Side-chain swaps in an antibody Fv against a FimD/PapC C-terminal domain

The target is the FimD/PapC C-terminal domain-containing protein from Enterobacter agglomerans.

Target sequence: MPTAGAIIPVKFKIRVGAKAIITLLQPDSTKVPFGSVVRISSDSGNEGIVDNDGKVYMSGLPPEGNLTVIGKTQSLKCPYHLIKNDEAHGLNFFTAKCK

Starting Fv, with heavy (H:) and light (L:) chains each numbered sequentially: VH: EVQLVESGGGLVQPKGSLKLSCAASGFTSSNDAGNWVRQAPGKGLEWVARIAGELENYATYYADSVKDRFTISRDDSQSMLYLQMNNLKTEDTAMYYCVRQIVIEGEGYTIEDGFYWGQGTLVTVSA VL: DIQMTQSTSSLSASLGDRVTISCRASQDIFEALNWYQQKPDGTVKVLIYYANRLQSGVPSRFSGSGSGTDYSLTISNLEQEDIATYFCQQVFRLPLTFGGGTKLEIK

Co-folded model of the target and the binder:
């Protein structure tokens, strides 16, 4: 049975937004610890894990917003604004200092 | 456009010291990262040292081969990057390149941008 | 440490050819890879940064591609001035390691 064109799904793109490798810094400018969980505040299912160099891969990033680093006693909020972010540039590399 | 010029290379005896300088012109930032890269005669390229920008509290990093002998530093008021080399060995003989990674700044964040290289300065360590 | 391998150390080609130089990382480097041209006099020029971004002032016949562990530099319409050694470097994680280089010669 032909289903020409009916289900070709531009709509199957679950997350719209930038892709980035983000270096996360604690308030004292040291890197966020290995194994820390990071979430986009507006999309709680969108999370990443910080590596042994303070880096996390995230996709579906809004052009500006906050990341939340989940802490054992206190979470960190890491604001960012991707001034030159567009989809044509692919992967973004930035460093954010959390508060 | 950023331009980098290294200086301070020359002939030095083993266990001696030498200080390399790298002057930057063009737009630079306290959040740019500085690096030194070297190439021994007939060999490939080797990363030597890095100094991070202000957001990372100017953290410094060294290759194992130079750790505890070399010190990277910067003077942003003069747009300078330095490499102090102590206890030099014959295997430190190389062309030394200054490499700068520039950034786009925001409040509490930096976005990585392009890379620039100097022309190199030759260091010869020979008895 | 992340090891960078350029499996071809030397390459001969004719003027006008399209050549591709490969670079492989020992682990995912997330497109944090630069391509450099080193001329015989030792000067080094940045061609491509972050896998596929053309450095300002570099001719459009140079392009970069790849993801994960596998990356390439392509030179279309080879010119005499392209005689050089080409290096890749990962800029993802310290130490910032280089490939061994690919020397390009014109027949």
């Amino acid at each position: 049975m032909p289903t020409a064109g009916a289900i070709i799904p531009v709509k199957f793109k679950i997350r719209v937004g930038a892709k980035a490798i983000i270096t996360l810094l604690q308030p004292d400018s040291t890197k966020v610890p290995f194994g820390s969980v990071v979430r986009i505040s507006s999309d709680s299912g969108n999370e990443g894990i910080v590596d042994n160099d303070g880096k996390v891969y995230m996709s579906g990033l809004p052009p500006e917003g906050n990341l939340t680093v989940i802490g054992k006693t206190q979470s960190l909020k890491c604001p960012y604004h991707l001034i030159k972010n567009d989809e044509a540039h692919g992967l973004n590399f930035f460093t954010a200092k959390c508060k | 456009e950023v331009q980098l010029v290294e200086s301070g290379g020359g002939l030095v005896q083993p266990k001696g010291s030498l200080k390399l300088s790298c002057a930057a012109s063009g737009f630079t930032s306290s959040n740019d990262a500085g690096n030194w890269v070297r190439q021994a005669p007939g060999k490939g390229l080797e990363w030597v040292a890095r100094i991070a920008g202000e957001l990372e509290n100017y953290a410094t990093y060294y290759a194992d081969s130079v750790k505890d002998r070399f010190t990277i530093s910067r003077d942003d008021s003069q747009s300078m990057l330095y490499l102090q080399m102590n206890n030099l060995k014959t295997e430190d003989t190389a062309m030394y390149y200054c490499v700068r990674q520039i950034v786009i700044e925001g409040e509490g964040y930096t976005i990585e941008d392009g890379f620039y290289w100097g022309q190199g300065t030759l260091v010869t360590v020979s008895a | 440490d992340i090891q960078m391998t350029q499996s071809t150390s030397s390459l001969s080609a004719s003027l006008g050819d399209r050549v591709t130089i490969s670079c492989r990382a020992s682990q995912d480097i997330f497109e944090a890879l630069n391509w450099y041209q080193q001329k015989p006099d030792g000067t080094v020029k940045v061609l491509i940064y972050y896998a596929n971004r053309l450095q300002s002032g570099v001719p459009s016949r140079f392009s970069g591609s790849g993801s994960g562990t596998d990356y390439s530099l392509t030179i279309s319409n080879l010119e005499q001035e392209d005689i050089a050694t080409y290096f890749c470097q990962q800029v993802f994680r310290l130490p910032l390691t280089f490939g061994g280089g690919t020397k390009l010669e014109i027949k």

Nothing here is measured: all structures and all effects on binding come from computational prediction.

The first variant swaps H:Leu55 to Ile in CDR-H2 and H:Gly108 to Lys in CDR-H3. Its predicted hold on the target is looser than that of the baseline, the best design so far. The isoleucine keeps leucine's contacts with target Leu25, Thr95 and Lys97 and its hydrogen bond to Ser29. The lysine keeps glycine's backbone bond to target Lys97 and adds packing on Pro79, while H:Ile104 meets target Ile83. These contacts do not explain the loss, and both swaps are dropped.

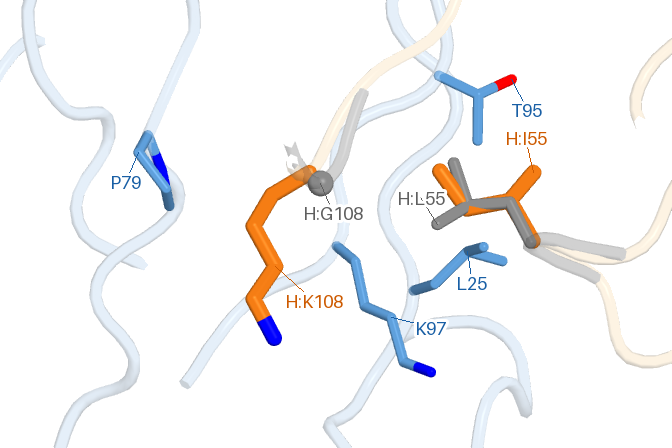
H:Leu55 to Ile and H:Gly108 to Lys beside target Leu25, Pro79, Thr95 and Lys97, with old side chains gray, new ones orange and target residues blue. Here and below, any dashes link polar atoms that lie close in one sampled model; the discussion ignores those that don't recur across predictions.

The H:Glu56 to Gln variant looks like a far worse binder than the baseline in the prediction. The glutamate, in CDR-H2, rests against target Leu25. Glutamine is nearly the same shape without the charge, yet the model cannot place this variant reliably. That one contact offers no explanation, and the baseline stands.

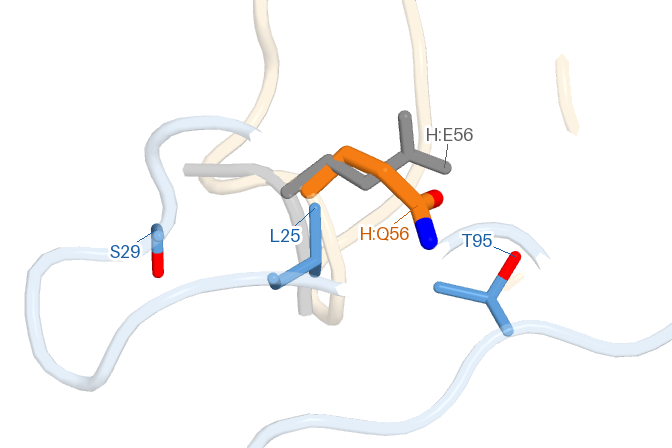
H:Glu56 to Gln, overlaid on the earlier design's pose, near target Leu25, Ser29 and Thr95.

With L:Ala32 swapped to Phe in CDR-L1, predicted affinity falls steeply. The alanine sits against target Phe93, which L:Tyr50 and H:Glu112 also touch. No dependable complex emerges, perhaps because a site that fits a methyl group has no room for a ring. Alanine stays.

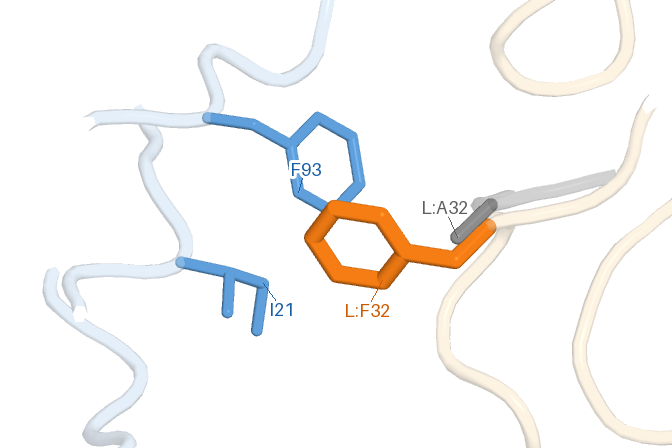
L:Ala32 to Phe, overlaid on the earlier design's pose, near target Ile21 and Phe93.

For H:Tyr109 to Arg, binding is predicted to be greatly weakened. This CDR-H3 tyrosine lies across target Tyr80, His81 and Ala96, on two strands, and hydrogen bonds to the His81 backbone. With arginine the binding mode becomes uncertain. A long, charged side chain may be a poor match for this uncharged patch, and the swap is discarded.

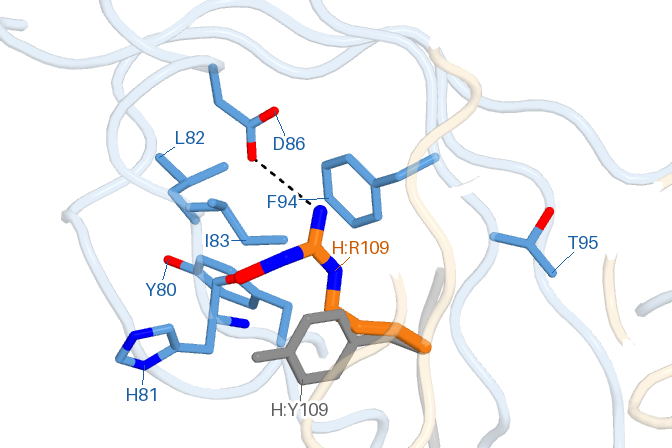
H:Tyr109 to Arg with target Tyr80, His81, Leu82, Ile83, Asp86 and Phe94.

Judged against the baseline, a variant with H:Ile111 to Leu and H:Glu112 to Val has a looser modelled hold. In CDR-H3, isoleucine touches target Leu82 and Phe94, whereas leucine reaches only Phe94. Valine preserves glutamate's backbone bond and packing with target Phe93, and H:Ile104 again meets Ile83. The missing Leu82 contact is a plausible cost, but the two swaps cannot be separated. Neither is kept.

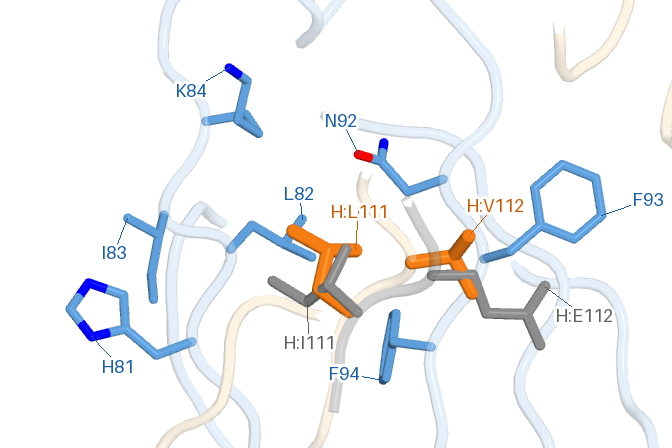
H:Ile111 to Leu and H:Glu112 to Val with target Leu82, Ile83, Phe93 and Phe94.

Modelling suggests that on swapping H:Leu55 to Tyr, the binder loses much of its affinity. Leucine fits against target Leu25, Thr95 and Lys97, while the tyrosine variant has no trustworthy placement. The ring with its projecting hydroxyl may be hard to accommodate here. The baseline is unchanged.

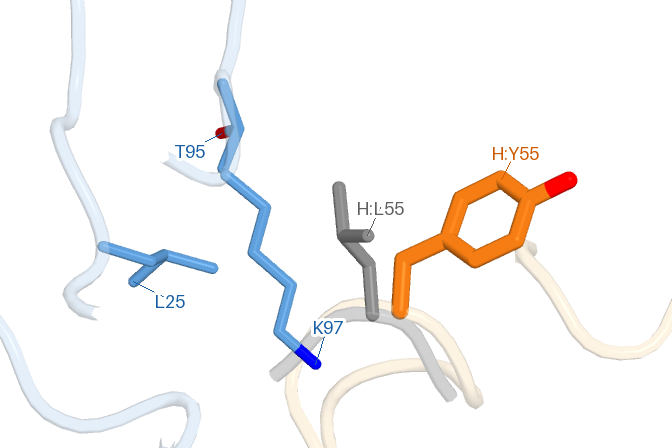
H:Leu55 to Tyr, overlaid on the earlier design's pose, near target Leu25, Thr95 and Lys97.

Next come H:Leu55 to Phe and H:Tyr109 to Ser together, and the predicted hold is neither tighter nor looser. Phenylalanine retains target Lys97 and the Ser29 bond but gives up Leu25 and Thr95. Serine stops packing on target His81, yet still bonds to its backbone and touches Tyr80 and Ala96. H:Ile104 picks up Ile83. At least in this pairing, H:55 tolerates a ring and H:109 can do without one. With no gain, the baseline remains.

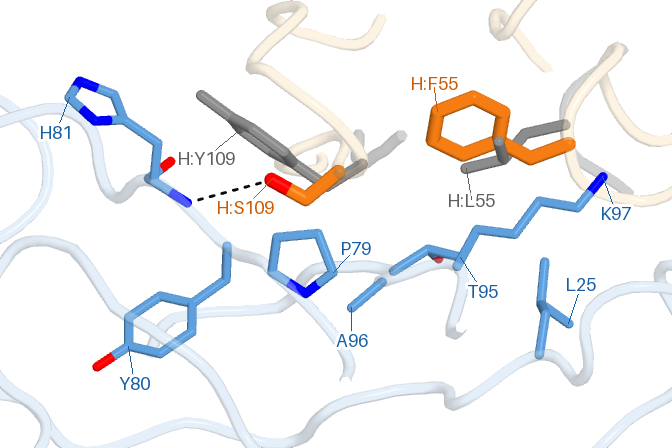
H:Tyr109 to Ser and H:Leu55 to Phe with target Leu25, Tyr80, His81, Thr95, Ala96 and Lys97.

The variant pairing H:Tyr109 to Ser with L:Phe92 to Asp is expected to be a much worse binder than the baseline. The CDR-L3 phenylalanine packs against target Ile21 and Lys55, and no clear docking survives the two swaps. Since the serine is tolerated with another partner, suspicion falls on the aspartate, which puts a charge where a nonpolar ring sat. Removing both rings at once could also be responsible. Both swaps are set aside.

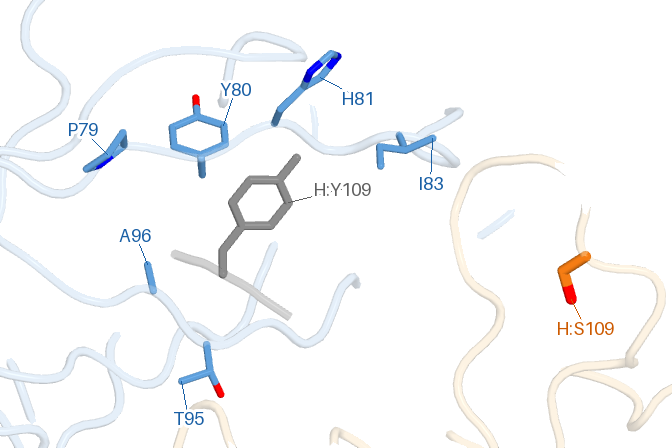
H:Tyr109 to Ser, overlaid on the earlier design's pose, near target Tyr80, His81 and Ala96.

When H:Asp113 is swapped to Arg in CDR-H3, predicted affinity rises. The aspartate has no consistent contact with the target, and the arginine only grazes target Ile83. H:Ile104 also packs on Ile83, but it does so in weaker variants too. The contacts therefore explain little, although reversing the charge may suit the region around target Asp86. This variant becomes the baseline.

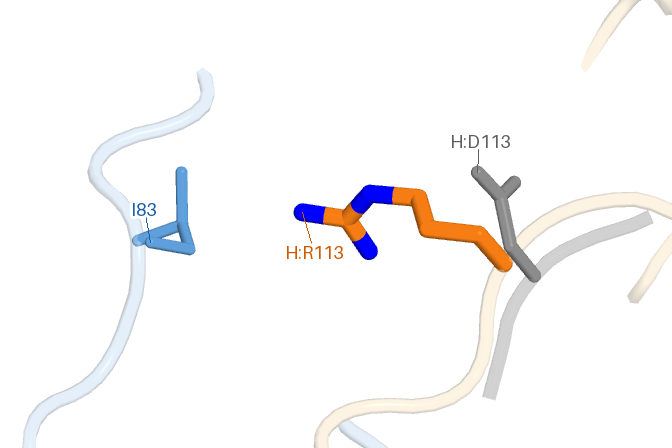
H:Asp113 to Arg beside target Ile83.

For L:Phe30 to Trp with L:Glu31 to Gln, both in CDR-L1, the prediction is improved binding. Phenylalanine touches only target Ile21, while the broader tryptophan spans Ile21 and Tyr57. Glutamate merely brushes target Gly90, Leu91 and Phe93, whereas neutral glutamine settles against Leu91. More buried surface and one less charge beside nonpolar residues could both help. The pair joins the baseline.

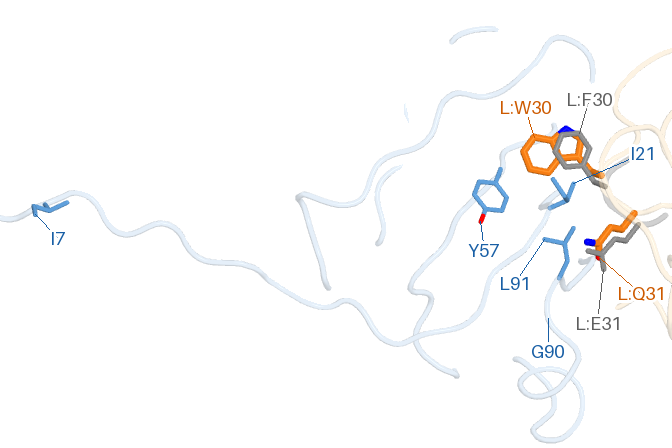
L:Phe30 to Trp and L:Glu31 to Gln with target Ile21, Tyr57, Gly90 and Leu91.

Against this baseline, L:Trp30 to Phe with L:Gln31 to Phe gives a looser computed hold. Position L:30 keeps target Ile21 but loses Tyr57, while the new ring at L:31 adds His89 to the Leu91 contact. This fits the idea that reaching Tyr57 matters, though the ring at L:31 may carry its own cost. Tryptophan and glutamine stay.

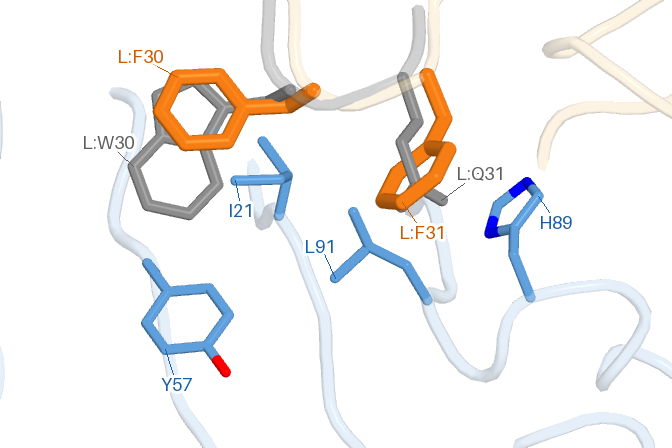
L:Trp30 to Phe and L:Gln31 to Phe with target Ile21, Tyr57, His89 and Leu91.

The model suggests that with H:Thr110 swapped to Arg, the binder loses affinity. This CDR-H3 residue pairs backbone to backbone with target Thr95. Arginine preserves that bond and adds packing and another hydrogen bond to Thr95, so the contacts do not account for the decline. Threonine's preference for an extended backbone might matter more than the additions. It is retained.

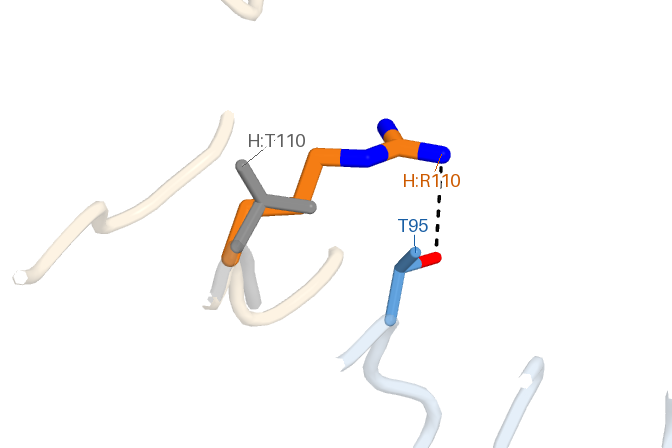
H:Thr110 to Arg beside target Thr95.

Swapping H:Leu55 to Ile and L:Phe92 to Leu leaves the predicted hold about where it was. In this baseline H:Leu55 touches target Leu25 and Lys97, and isoleucine adds Thr95. Leucine at L:92 rests on target Lys55 as phenylalanine does, while L:Arg93 loses its hydrogen bond to target Asn52. Both sites seem to accept a similar nonpolar residue, which hints that the lysine at H:108 was the burden in the first variant. Neither swap is adopted.

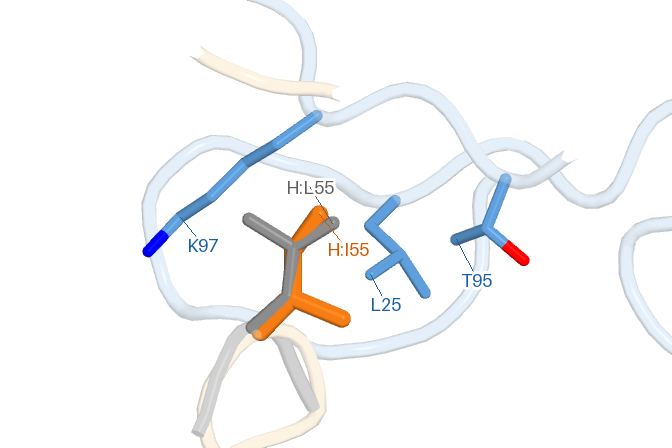
H:Leu55 to Ile with target Leu25, Thr95 and Lys97.

The H:Tyr109 to Leu variant is modelled as a far worse binder than the baseline. Leucine keeps target Tyr80, His81 and Ala96 and adds Phe94, but H:Ile111 loses target Leu82. The branched side chain may disturb how the loop sits. Loss of the ring alone is an incomplete explanation, since serine was tolerated in one pairing. Tyrosine stays.

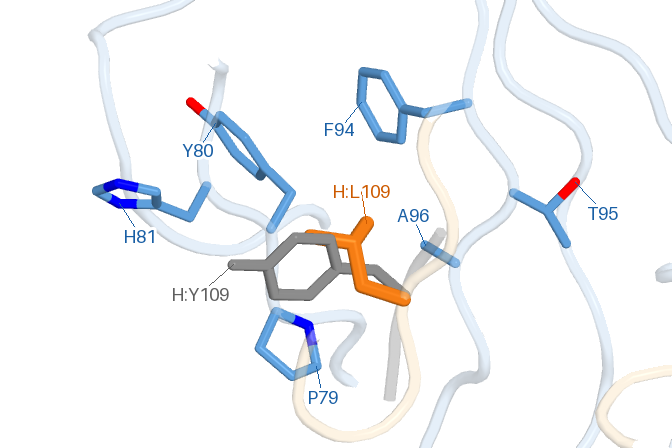
H:Tyr109 to Leu with target Tyr80, His81, Phe94 and Ala96.

With H:Leu55 swapped to Asn, predicted affinity holds. Asparagine keeps target Leu25 and the Ser29 bond but lets go of Lys97. Elsewhere, H:Asn57 bonds to the backbone of target Asp28, L:Phe92 touches Ile7, and L:Arg93 bonds to the backbone of Gly5. These may offset the loss, and the Ser29 bond uses the binder's backbone, so it needs no particular side chain. The baseline keeps leucine.

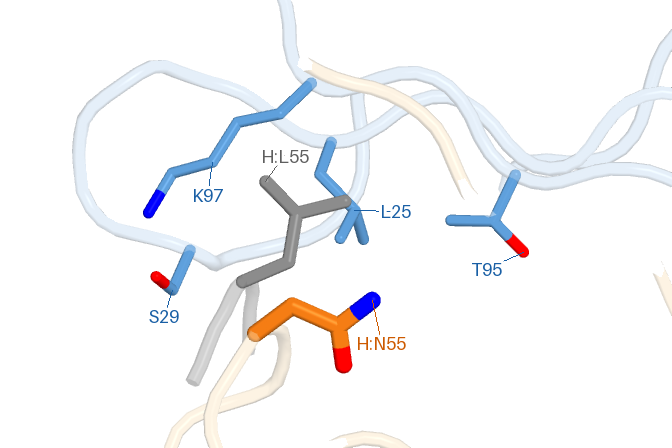
H:Leu55 to Asn with target Leu25, Ser29, Thr95 and Lys97.

For H:Glu56 to Gln combined with L:Leu94 to Glu, binding is predicted to improve. Glutamine rests on target Leu25 just as glutamate does. In CDR-L3, leucine has no regular contact, and the new glutamate sits near target Asp53, a normally unfavorable meeting of like charges. The gains appear at H:Glu112, which now packs on target Phe94 and hydrogen bonds to its backbone and to Thr95. Glutamine alone fared badly in the starting design, so its effect seems to depend on context, and neither swap can take the credit. Both enter the baseline.

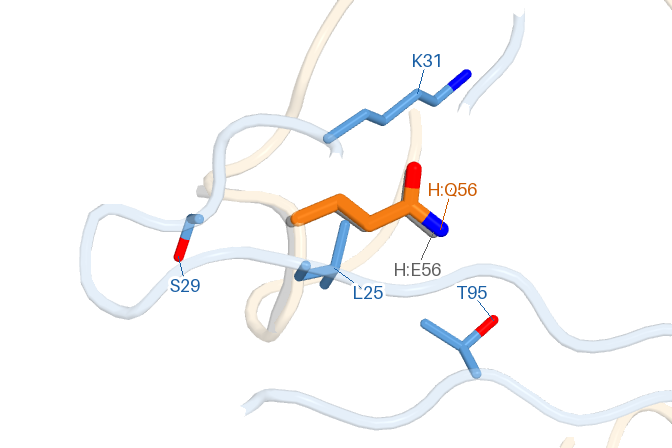
H:Glu56 to Gln with target Leu25, Ser29, Lys31 and Thr95.

Compared with that baseline, H:Tyr109 to Gln with H:Ile111 to Lys has a far looser predicted hold. The tyrosine covers target Tyr80, His81 and Ala96, and the isoleucine covers Leu82, Ile83 and Phe94. With both replaced, the model finds no convincing arrangement. Polar and charged groups probably suit this largely hydrophobic surface poorly, though their separate effects are unknown. Neither is carried forward.

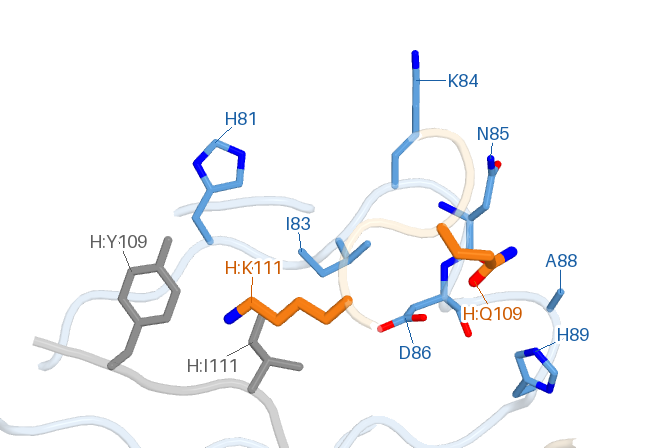
H:Ile111 to Lys and H:Tyr109 to Gln, overlaid on the earlier design's pose, near target His81, Ile83, Lys84 and Asp86.

The best design overall carries H:Glu56 to Gln, H:Asp113 to Arg, L:Phe30 to Trp, L:Glu31 to Gln and L:Leu94 to Glu. It is predicted to bind far better than the start, with a confidently modelled interface in which H:Arg113 and L:Arg53 both form salt bridges to target Asp86.

Final sequence: VH: EVQLVESGGGLVQPKGSLKLSCAASGFTSSNDAGNWVRQAPGKGLEWVARIAGELQNYATYYADSVKDRFTISRDDSQSMLYLQMNNLKTEDTAMYYCVRQIVIEGEGYTIERGFYWGQGTLVTVSA VL: DIQMTQSTSSLSASLGDRVTISCRASQDIWQALNWYQQKPDGTVKVLIYYANRLQSGVPSRFSGSGSGTDYSLTISNLEQEDIATYFCQQVFREPLTFGGGTKLEIK

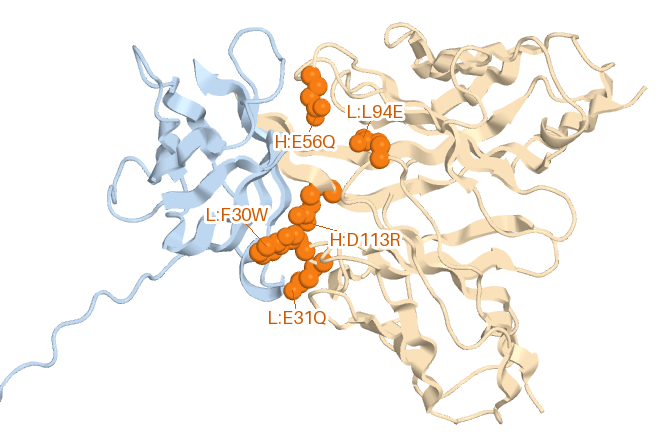
The whole final complex, with the target pale blue, the binder pale orange and side chains that differ from the start as orange spheres.

The predictions favor a CDR-H3 that runs along the target's Phe93 to Lys97 strand, with backbone bonds from H:Gly108, H:Thr110 and H:Glu112. They favor tyrosine at H:109 over target Tyr80, His81 and Ala96, isoleucine at H:111 against Leu82, Ile83 and Phe94, and arginine at H:113 near Asp86. On the light chain, they favor tryptophan at L:30 across target Ile21 and Tyr57 together with glutamine at L:31 on Leu91, a small L:32 against Phe93, and a nonpolar L:92 on Lys55. L:Arg93 keeps its salt bridge to target Asp51, though it was never varied. H:55 accepts several side chains, while glutamine at H:56 is supported only alongside L:Glu94 in the later baseline.

The predictions argue against bulk at L:32, tyrosine at H:55, arginine or leucine at H:109 and arginine at H:110. Less certainly, because these came in pairs, they disfavor charge at H:108, H:111 and L:92. Extra contacts alone do not ensure a better predicted binder, and both single swaps that cost H:Ile111 its Leu82 contact or crowd the Phe93 site are best avoided.